The target is a PhoP family transcriptional regulator from Nocardioides.

Target sequence: MLKVQDVRLDPHERKVWRGDREIRLSRKEFDLLHALMARAGLVVTRAELMEDVWDTTFWTSSKTIDVHLGWLRRKLDDDPRKPRLITTLRGHGLRFETSAETT

Starting nanobody, numbered sequentially along the chain: QVQLVESGGGLVQAGDSLRLSCAASGRTSSIYKMAWFRQAPGKEREFVAAITLPFGRPYYADSVRGRFTISKDNAKNTVNLRMNSLKSEDTAIYYCAARGIGYSGRASDPSGYQYWGQGTQVTVSS

This is the structural model for those sequences.
Amino acid sequence: MLKVQDVRLDPHERKVWRGDREIRLSRKEFDLLHALMARAGLVVTRAELMEDVWDTTFWTSSKTIDVHLGWLRRKLDDDPRKPRLITTLRGHGLRFETSAETT
Amino acid sequence: QVQLVESGGGLVQAGDSLRLSCAASGRTSSIYKMAWFRQAPGKEREFVAAITLPFGRPYYADSVRGRFTISKDNAKNTVNLRMNSLKSEDTAIYYCAARGIGYSGRASDPSGYQYWGQGTQVTVSS
Repeated sequence: MLKVQDVRLDPHERKVWRGDREIRLSRKEFDLLHALMARAGLVVTRAELMEDVWDTTFWTSSKTIDVHLGWLRRKLDDDPRKPRLITTLRGHGLRFETSAETT
Repeated sequence: QVQLVESGGGLVQAGDSLRLSCAASGRTSSIYKMAWFRQAPGKEREFVAAITLPFGRPYYADSVRGRFTISKDNAKNTVNLRMNSLKSEDTAIYYCAARGIGYSGRASDPSGYQYWGQGTQVTVSS
């Protein structure tokens, strides 16, 4: 079980909660969230996410990550303009924040 | 606190197959990724393959893609490397490595792995 802020993720049962509310995610949305939460507080590059979540033997655009991030943020109720959970660091990657206060 | 023990190395002929195993013990629930690296005499340590737990997603170096298969056995906390069509260039000490939760970096970067086995020798004769 991973827990960061009020998000809990069970890798075995593939379940996610925000607070008391269970959030239903697609397979790729879950895998993306899991990869970020496993490295909470660290910047994870798009290249690393492609290795971990998508099969790197196929050429897929990193834009696939951005599409799934958008869906994930909506389901988690994370405002992309003032994110509390997942921050995009342009040119560097993504970070799951360890605290709700972001810059 | 994770211990890794490799097994299955040996002397084989070119074209043969060999299966390496890496058994993990200790706090194995904290492991996020396991990998194989190899080092031939006089050369730098080279990435071979990795598997991201719990996804089971493999990642291979180009030099072994299509010949080697990495897989996991969750019931035994074991990661296996099946090596087919072995070449003399595959001769090396093979190291198992593991990366826990809270670490980042490319699968091919050995500095991102905090746990290492002692290595097992694979020698491929022509």

All the structures and binding effects described here come from prediction, and none has been measured.

The first mutant combines tyrosine 59 to threonine, isoleucine 101 to methionine, tyrosine 103 to phenylalanine and glycine 105 to asparagine, and it ranks lower than the starting design, our incumbent. In the incumbent, Tyr59 of CDR2 rests on target Glu51. In CDR3, Ile101 sits against target Ala38, Tyr103 grazes Arg39 and Leu42, and the Gly105 backbone hydrogen-bonds to Glu48. The mutant cannot be placed reliably, and no single replacement can be blamed.

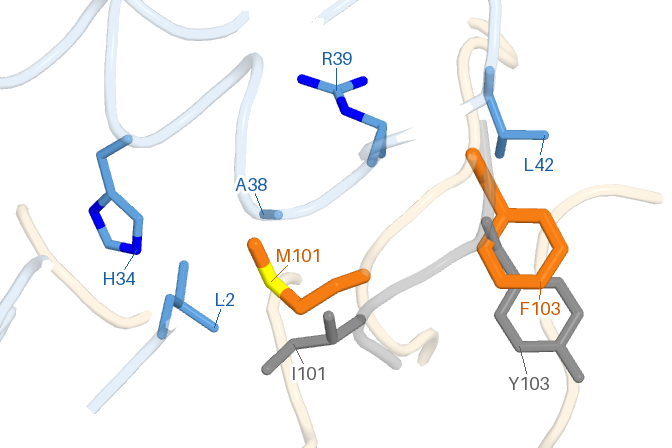
Isoleucine 101 to methionine and tyrosine 103 to phenylalanine, laid onto the earlier pose near Ala38, Arg39 and Leu42, with old side chains gray, new ones orange and target residues blue. Each close-up shows one of several predicted models, with close polar atoms joined by dashes; the description keeps to bonds found in a majority of the models.

With tyrosine 103 to glycine alone, the modelled interaction gets weaker, and the pose is uncertain. The ring only brushes target Arg39 and Leu42, so its contacts explain little. It may help shape CDR3, which a glycine would leave more flexible.

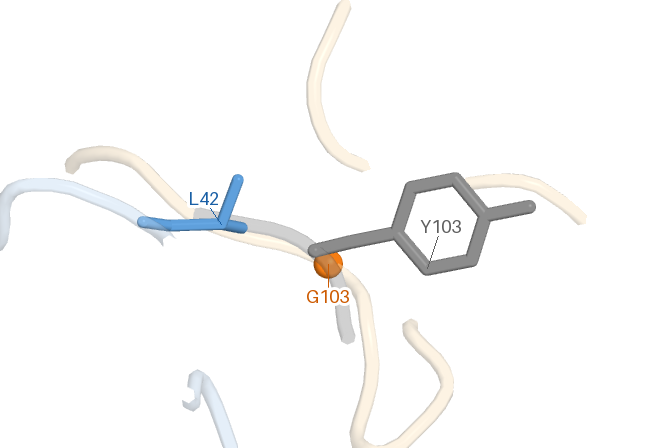
Tyrosine 103 to glycine, laid onto the earlier pose beside target Leu42.

Arginine 57 to histidine, tyrosine 59 to phenylalanine and arginine 106 to serine together bring a predicted loss. Arg57 in CDR2 lies along target Asp52, Val53 and Trp54, and Tyr59 touches Glu51. Arg106 in CDR3 leans on target Ala47 and forms a salt bridge with Glu51. No dependable pose emerges. Serine cannot make that salt bridge, which is a plausible cost, though it is not tested separately.

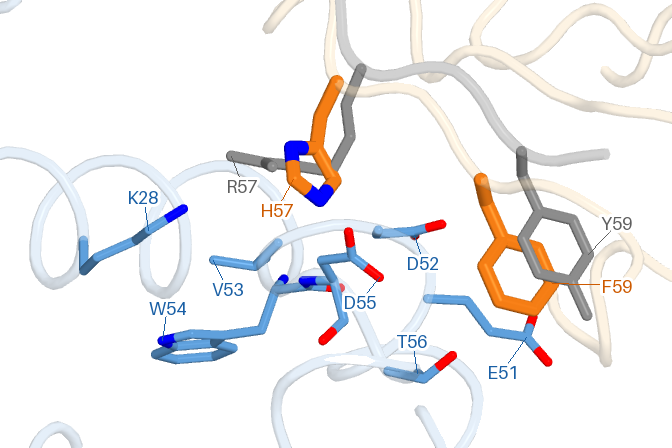
Arginine 57 to histidine and tyrosine 59 to phenylalanine, near target Lys28, Glu51, Asp52, Val53 and Trp54.

Lysine 33 to arginine, in CDR1, is computed to be favorable and becomes the incumbent. Arginine keeps the lysine's salt bridge to target Asp52, although it also comes close to the like charge of target Arg39. Its neighbors rearrange: binder Pro54 moves from target His34 to Pro11 and His12, while binder Tyr32 gains contact with His34 and loses its hydrogen bond to Arg39. Binder Thr52 also loses its bond to target Asp52. The benefit may lie in this reseating of the loops.

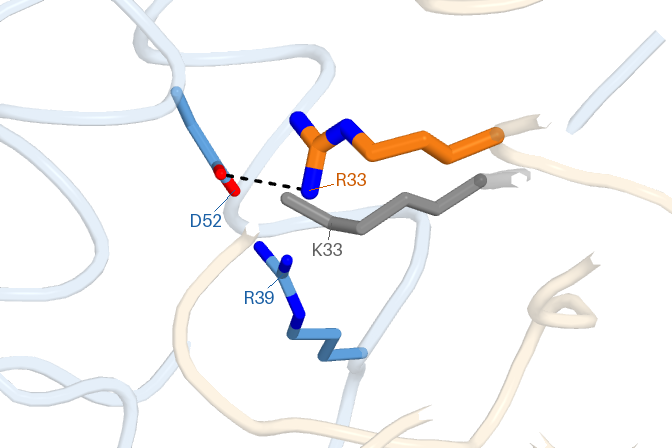
Lysine 33 to arginine, with target Arg39 and Asp52.

Alanine 107 to arginine produces a large predicted loss. This CDR3 alanine hydrogen-bonds to target Glu51 through its backbone. An arginine would seem to suit such an acidic neighborhood, but the mutant has no trustworthy pose, so contacts cannot explain the result.

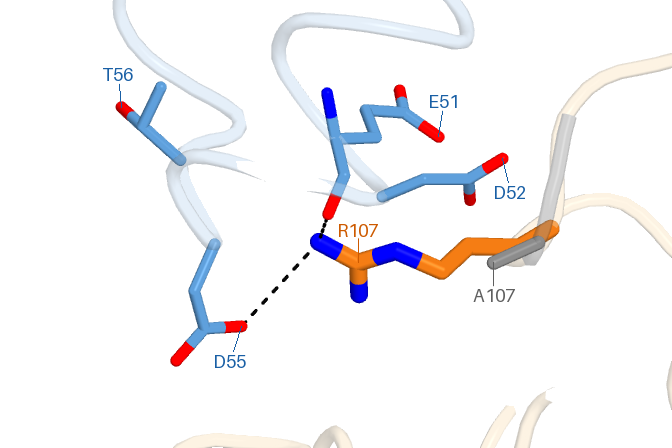
Alanine 107 to arginine, near target Glu51, Asp52, Asp55 and Thr56.

For isoleucine 101 to tyrosine, the predicted effect is strongly negative. In the incumbent, Ile101 fits against target Leu2 and Ala38, a small nonpolar patch. A long, hydroxyl-tipped ring may not fit there, although the mutant's placement is too uncertain to show a clash.

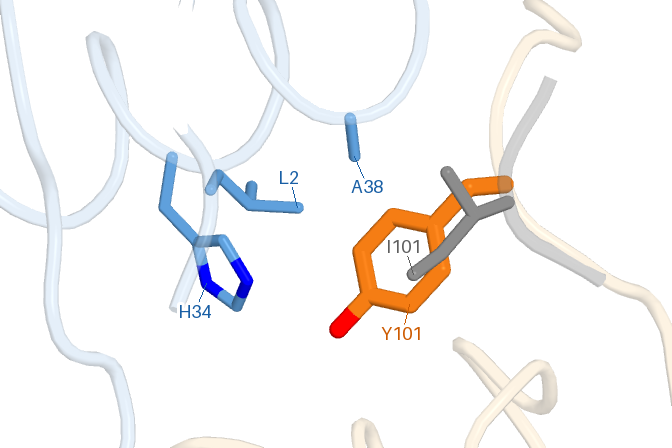
Isoleucine 101 to tyrosine, laid onto the earlier pose near target Leu2, His34 and Ala38.

Leucine 53 to methionine ranks far lower. This CDR2 leucine makes only glancing contact with target His34, yet the replacement leaves the nanobody without a well-defined pose. The contacts give no reason for so large an effect.

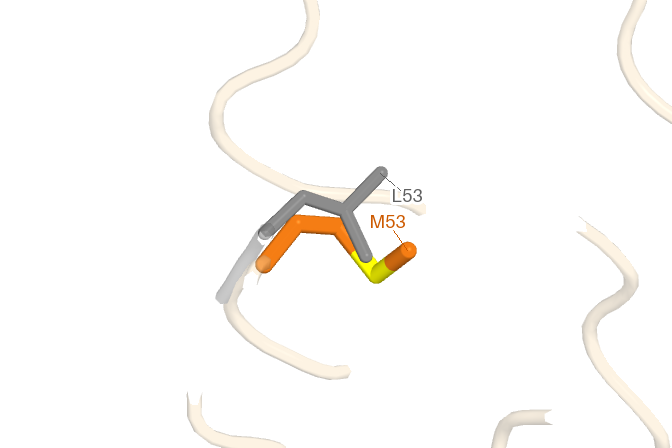
Leucine 53 to methionine, with no target residue close enough to be drawn.

Next come phenylalanine 55 to isoleucine, arginine 99 to isoleucine, serine 104 to threonine and alanine 107 to arginine. The modelled interaction gets stronger, and all four pass into the new incumbent. In CDR2, Phe55 had been lying against target Arg14, whereas Ile55 nestles against Pro11 and His34. In CDR3, Ile99 makes no lasting contact but removes a positive charge from beside target Arg39, and Thr104 keeps the serine's contact with Arg39 while adding Leu42. Arg107 retains the backbone bond to target Glu51, lies against that residue, bonds to its backbone and forms a salt bridge with Asp55. Binder Tyr59 also picks up a hydrogen bond to the backbone of target Asp52.

The same Arg107 was very unfavorable alone, so its effect depends on its companions. Perhaps removing Arg99 makes another positive charge in CDR3 tolerable, but the credit belongs to the set.

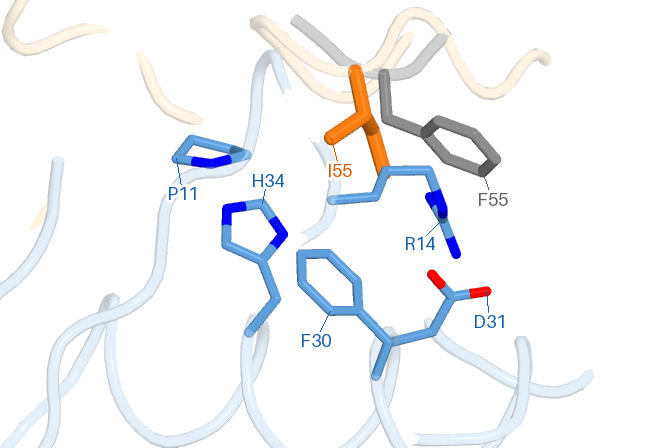
Phenylalanine 55 to isoleucine, among target Pro11, Arg14, Phe30, Asp31 and His34.

Arginine 57 to asparagine gives a predicted gain and is carried forward. The arginine had a salt bridge with target Asp31 and touched Val53, bonding to its backbone, but it also sat near the positive Lys28. Asparagine instead hydrogen-bonds to target Arg27 and Asp31. A neutral amide both donates and accepts hydrogen bonds, so it probably suits this patch of mixed charge better.

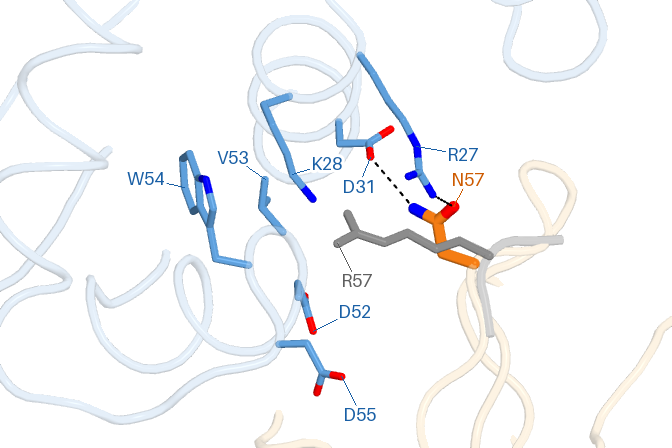
Arginine 57 to asparagine, with target Arg27, Lys28, Asp31 and Val53.

Replacing glycine 105 with threonine makes the modelled interaction weaker. The backbone hydrogen bond to target Glu48 survives, and the side chain adds no contact. A branched residue may strain a turn that glycine adopts easily, though the contacts themselves do not show the cost.

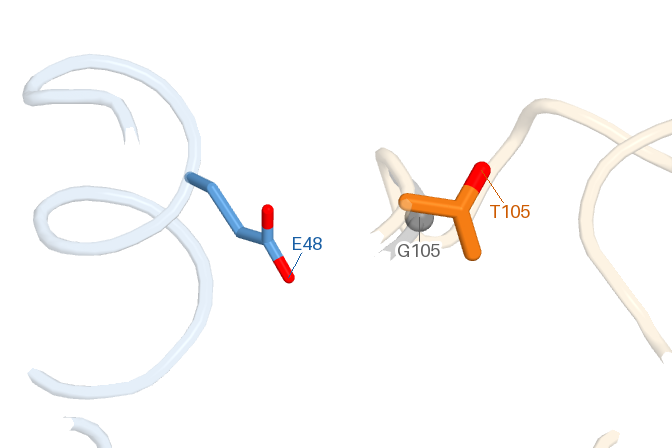
Glycine 105 to threonine, beside target Glu48.

Tyrosine 32 to leucine is computed to be unfavorable. In the incumbent this CDR1 tyrosine spreads across target His34, Ala38 and Arg39 and hydrogen-bonds to Asp52. Leucine keeps only the Ala38 contact. The site appears to need the breadth of the ring, its polar tip, or both.

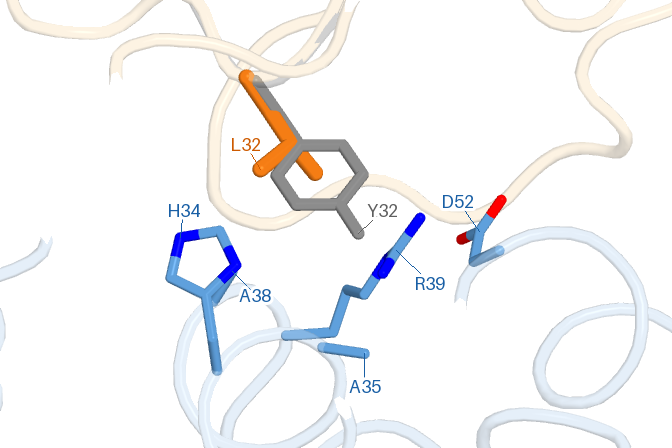
Tyrosine 32 to leucine, among target His34, Ala35, Ala38, Arg39 and Asp52.

The mutant with proline 54 to alanine ranks higher and takes over as the incumbent. Proline touches target Pro11 and His12, and alanine only Pro11, so added contact is not the explanation. Losing the rigid ring may let CDR2 settle more comfortably against this target loop.

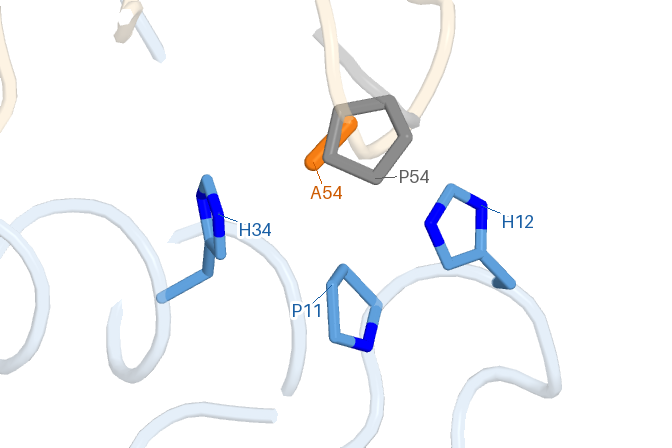
Proline 54 to alanine, near target Pro11, His12 and His34.

Leucine 53 to tryptophan leaves the modelled interaction essentially unchanged and is not kept. Neither side chain has a persistent contact with the target. Since a large ring is tolerated here, bulk alone is unlikely to explain the loss with methionine in an earlier incumbent.

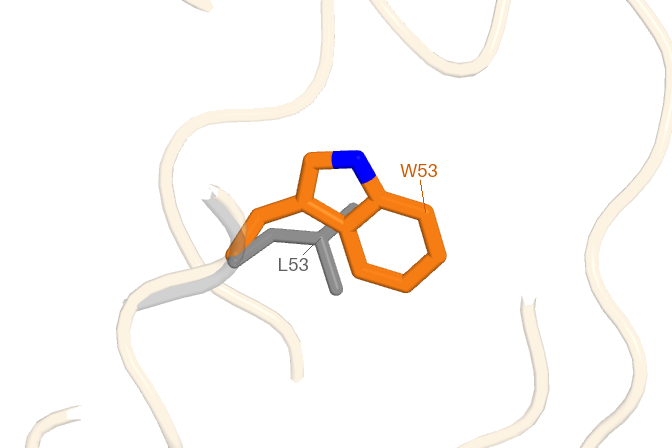
Leucine 53 to tryptophan, with no target residue near enough to be shown.

For methionine 34 to valine, tyrosine 59 to phenylalanine and glycine 112 to serine, the predicted effect is positive, and the incumbent takes all three. Binder positions 34 in CDR1 and 112 in CDR3 have no regular contact with the target before or after, so any influence is probably indirect. Phe59 stays against target Asp52 and Asp55 but gives up the tyrosine's hydrogen bond to the Asp52 backbone. That bond seems dispensable in this combination, though the contacts do not reveal the source of the gain.

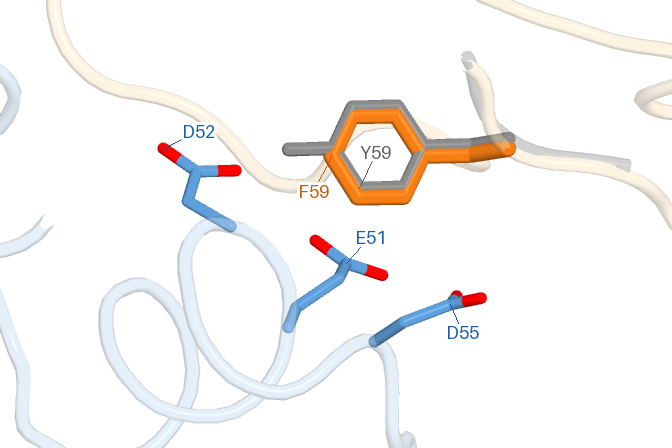
Tyrosine 59 to phenylalanine, with target Glu51, Asp52 and Asp55.

A predicted loss follows from threonine 104 to glycine. Threonine sits against target Arg39 and Leu42, whereas glycine only skims those residues and Glu48. Removing the side chain probably leaves this spot underfilled and may also loosen CDR3.

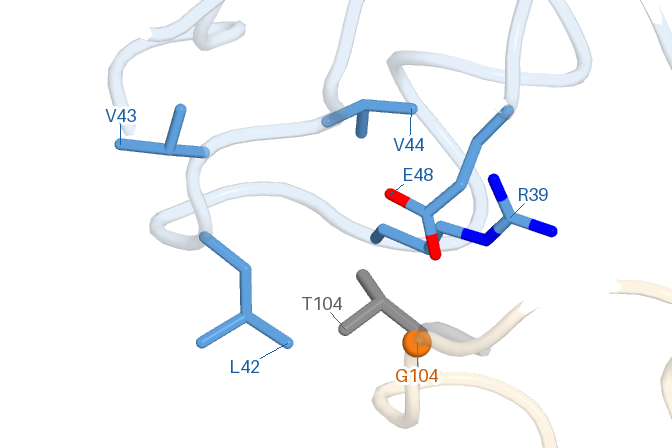
Threonine 104 to glycine, near target Arg39, Leu42, Val43, Val44 and Glu48.

Serine 108 to aspartate, in CDR3, ranks about level with the incumbent, which stays. Serine makes only slight contact with target Glu51. Aspartate puts a like charge near it, and binder Arg107 loses its packing on Glu51 and its bond to that residue's backbone. These changes look unhelpful, but they carry no clear predicted cost.

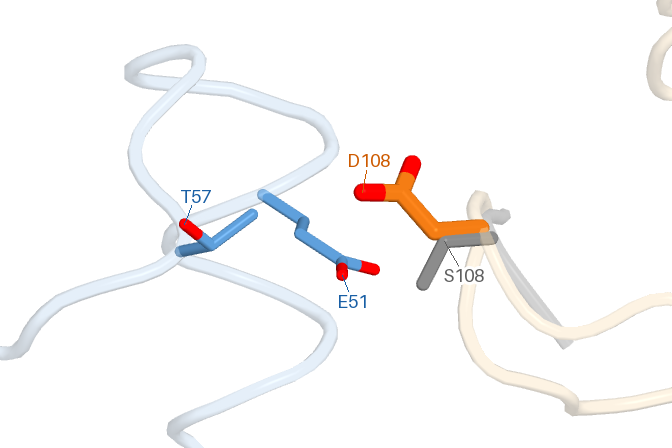
Serine 108 to aspartate, near target Glu51 and Thr57.

When arginine 33 to asparagine, alanine 54 to asparagine, isoleucine 55 to glutamine and arginine 106 to histidine are combined, the modelled interaction gets much weaker. By now Arg33 shows only its proximity to target Arg39, with no salt bridge. Ala54 and Ile55 cover target Pro11, and Ile55 also meets His34. Arg106 lies along target Ala47, Glu48 and Glu51, pairing with the last. The mutant has no reliable pose. Polar amides at a nonpolar contact and a lost salt bridge are both plausible causes, but they cannot be separated.

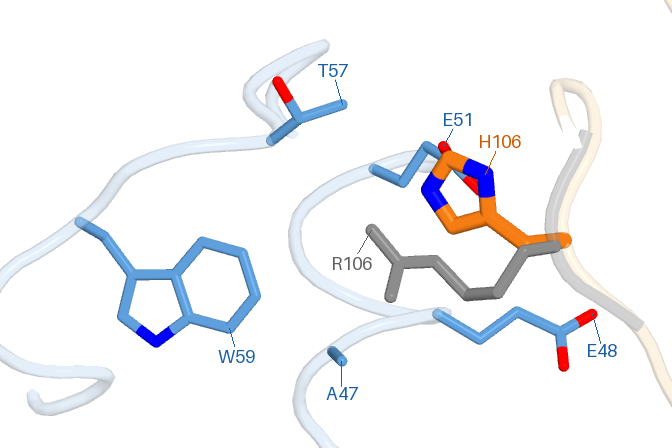
Arginine 106 to histidine, laid onto the earlier pose near target Ala47, Glu48 and Glu51.

Alanine 54 to serine, isoleucine 55 to phenylalanine and phenylalanine 59 to tyrosine are together computed to be very unfavorable. Ser54 keeps target Pro11 and adds contact and a hydrogen bond with His34. Phe55, however, leaves Pro11 and His34, making only a backbone hydrogen bond to target Arg27, and Tyr59 keeps Asp55 but loses Asp52.

Elsewhere, binder Ile101 and Arg107 gain packing on target Leu2 and Asp55, respectively. Against that, binder Asn57 loses its bond to Asp31, framework Arg65 its salt bridge to Asp55, and Arg106 its contact with Ala47. The interface seems to shift as a whole, with the new contacts failing to make up for the old.

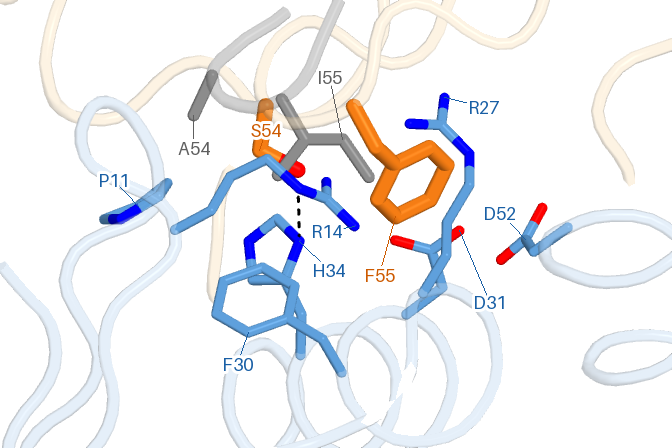
Isoleucine 55 to phenylalanine and alanine 54 to serine, among target Pro11, Arg27, Asp31 and His34.

Threonine 104 to histidine ranks lower. Histidine keeps target Arg39 and reaches Glu48, to which it hydrogen-bonds, but it lets go of Leu42. Glycine also lost firm contact with Leu42, which suggests that a compact side chain filling this spot matters more than an extra polar bond.

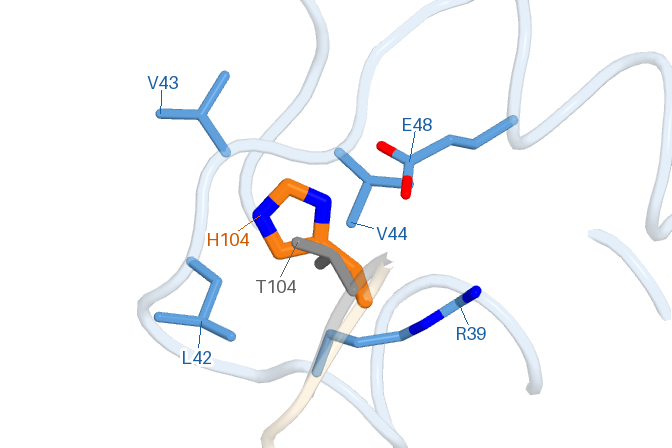
Threonine 104 to histidine, with target Arg39, Leu42, Val43, Val44 and Glu48.

The best design overall is therefore the incumbent that emerges with Val34, Phe59 and Ser112, and it also carries Arg33, Ala54, Ile55, Asn57, Ile99, Thr104 and Arg107. It ranks far higher than the starting nanobody, and its interface is predicted with confidence.

Final sequence: QVQLVESGGGLVQAGDSLRLSCAASGRTSSIYRVAWFRQAPGKEREFVAAITLAIGNPFYADSVRGRFTISKDNAKNTVNLRMNSLKSEDTAIYYCAAIGIGYTGRRSDPSSYQYWGQGTQVTVSS

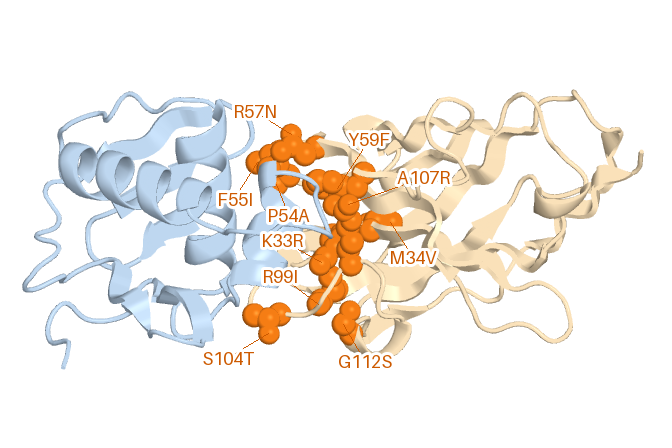
The whole final complex, with the target pale blue, the binder pale orange and the side chains that differ from the start as orange spheres.

The predictions favor a binder that treats the patches of this target differently. Along the acidic stretch of target Glu48, Glu51 and Asp55, they favor arginines at binder 106, 107 and 65, with glycine at 105 offering its backbone to Glu48. Arg107 is favorable only when introduced with other replacements. Where charges are mixed, at target Arg27, Lys28 and Asp31, a neutral asparagine at binder 57 is preferred to arginine.

Around target His34, Ala38, Arg39 and Leu42, the preference is for a close fit: tyrosine at binder 32, isoleucine at 101 and threonine at 104, with Tyr103 retained and the backbone of binder 102 and 103 bonding to Ala38 and Arg39. Arginine is preferred to lysine at binder 33, despite the nearby target Arg39. At target Pro11, the favored design places small or aliphatic side chains, Ala54 and Ile55, and it lays Phe59 against target Asp52 and Asp55, though Ile55 and Phe59 are supported only in combinations.

The predictions argue against leucine at binder 32, methionine at 53, tyrosine at 101, glycine at 103 or 104, histidine at 104 and threonine at 105. They also warn against judging a replacement by a new hydrogen bond when it gives up packing to make it.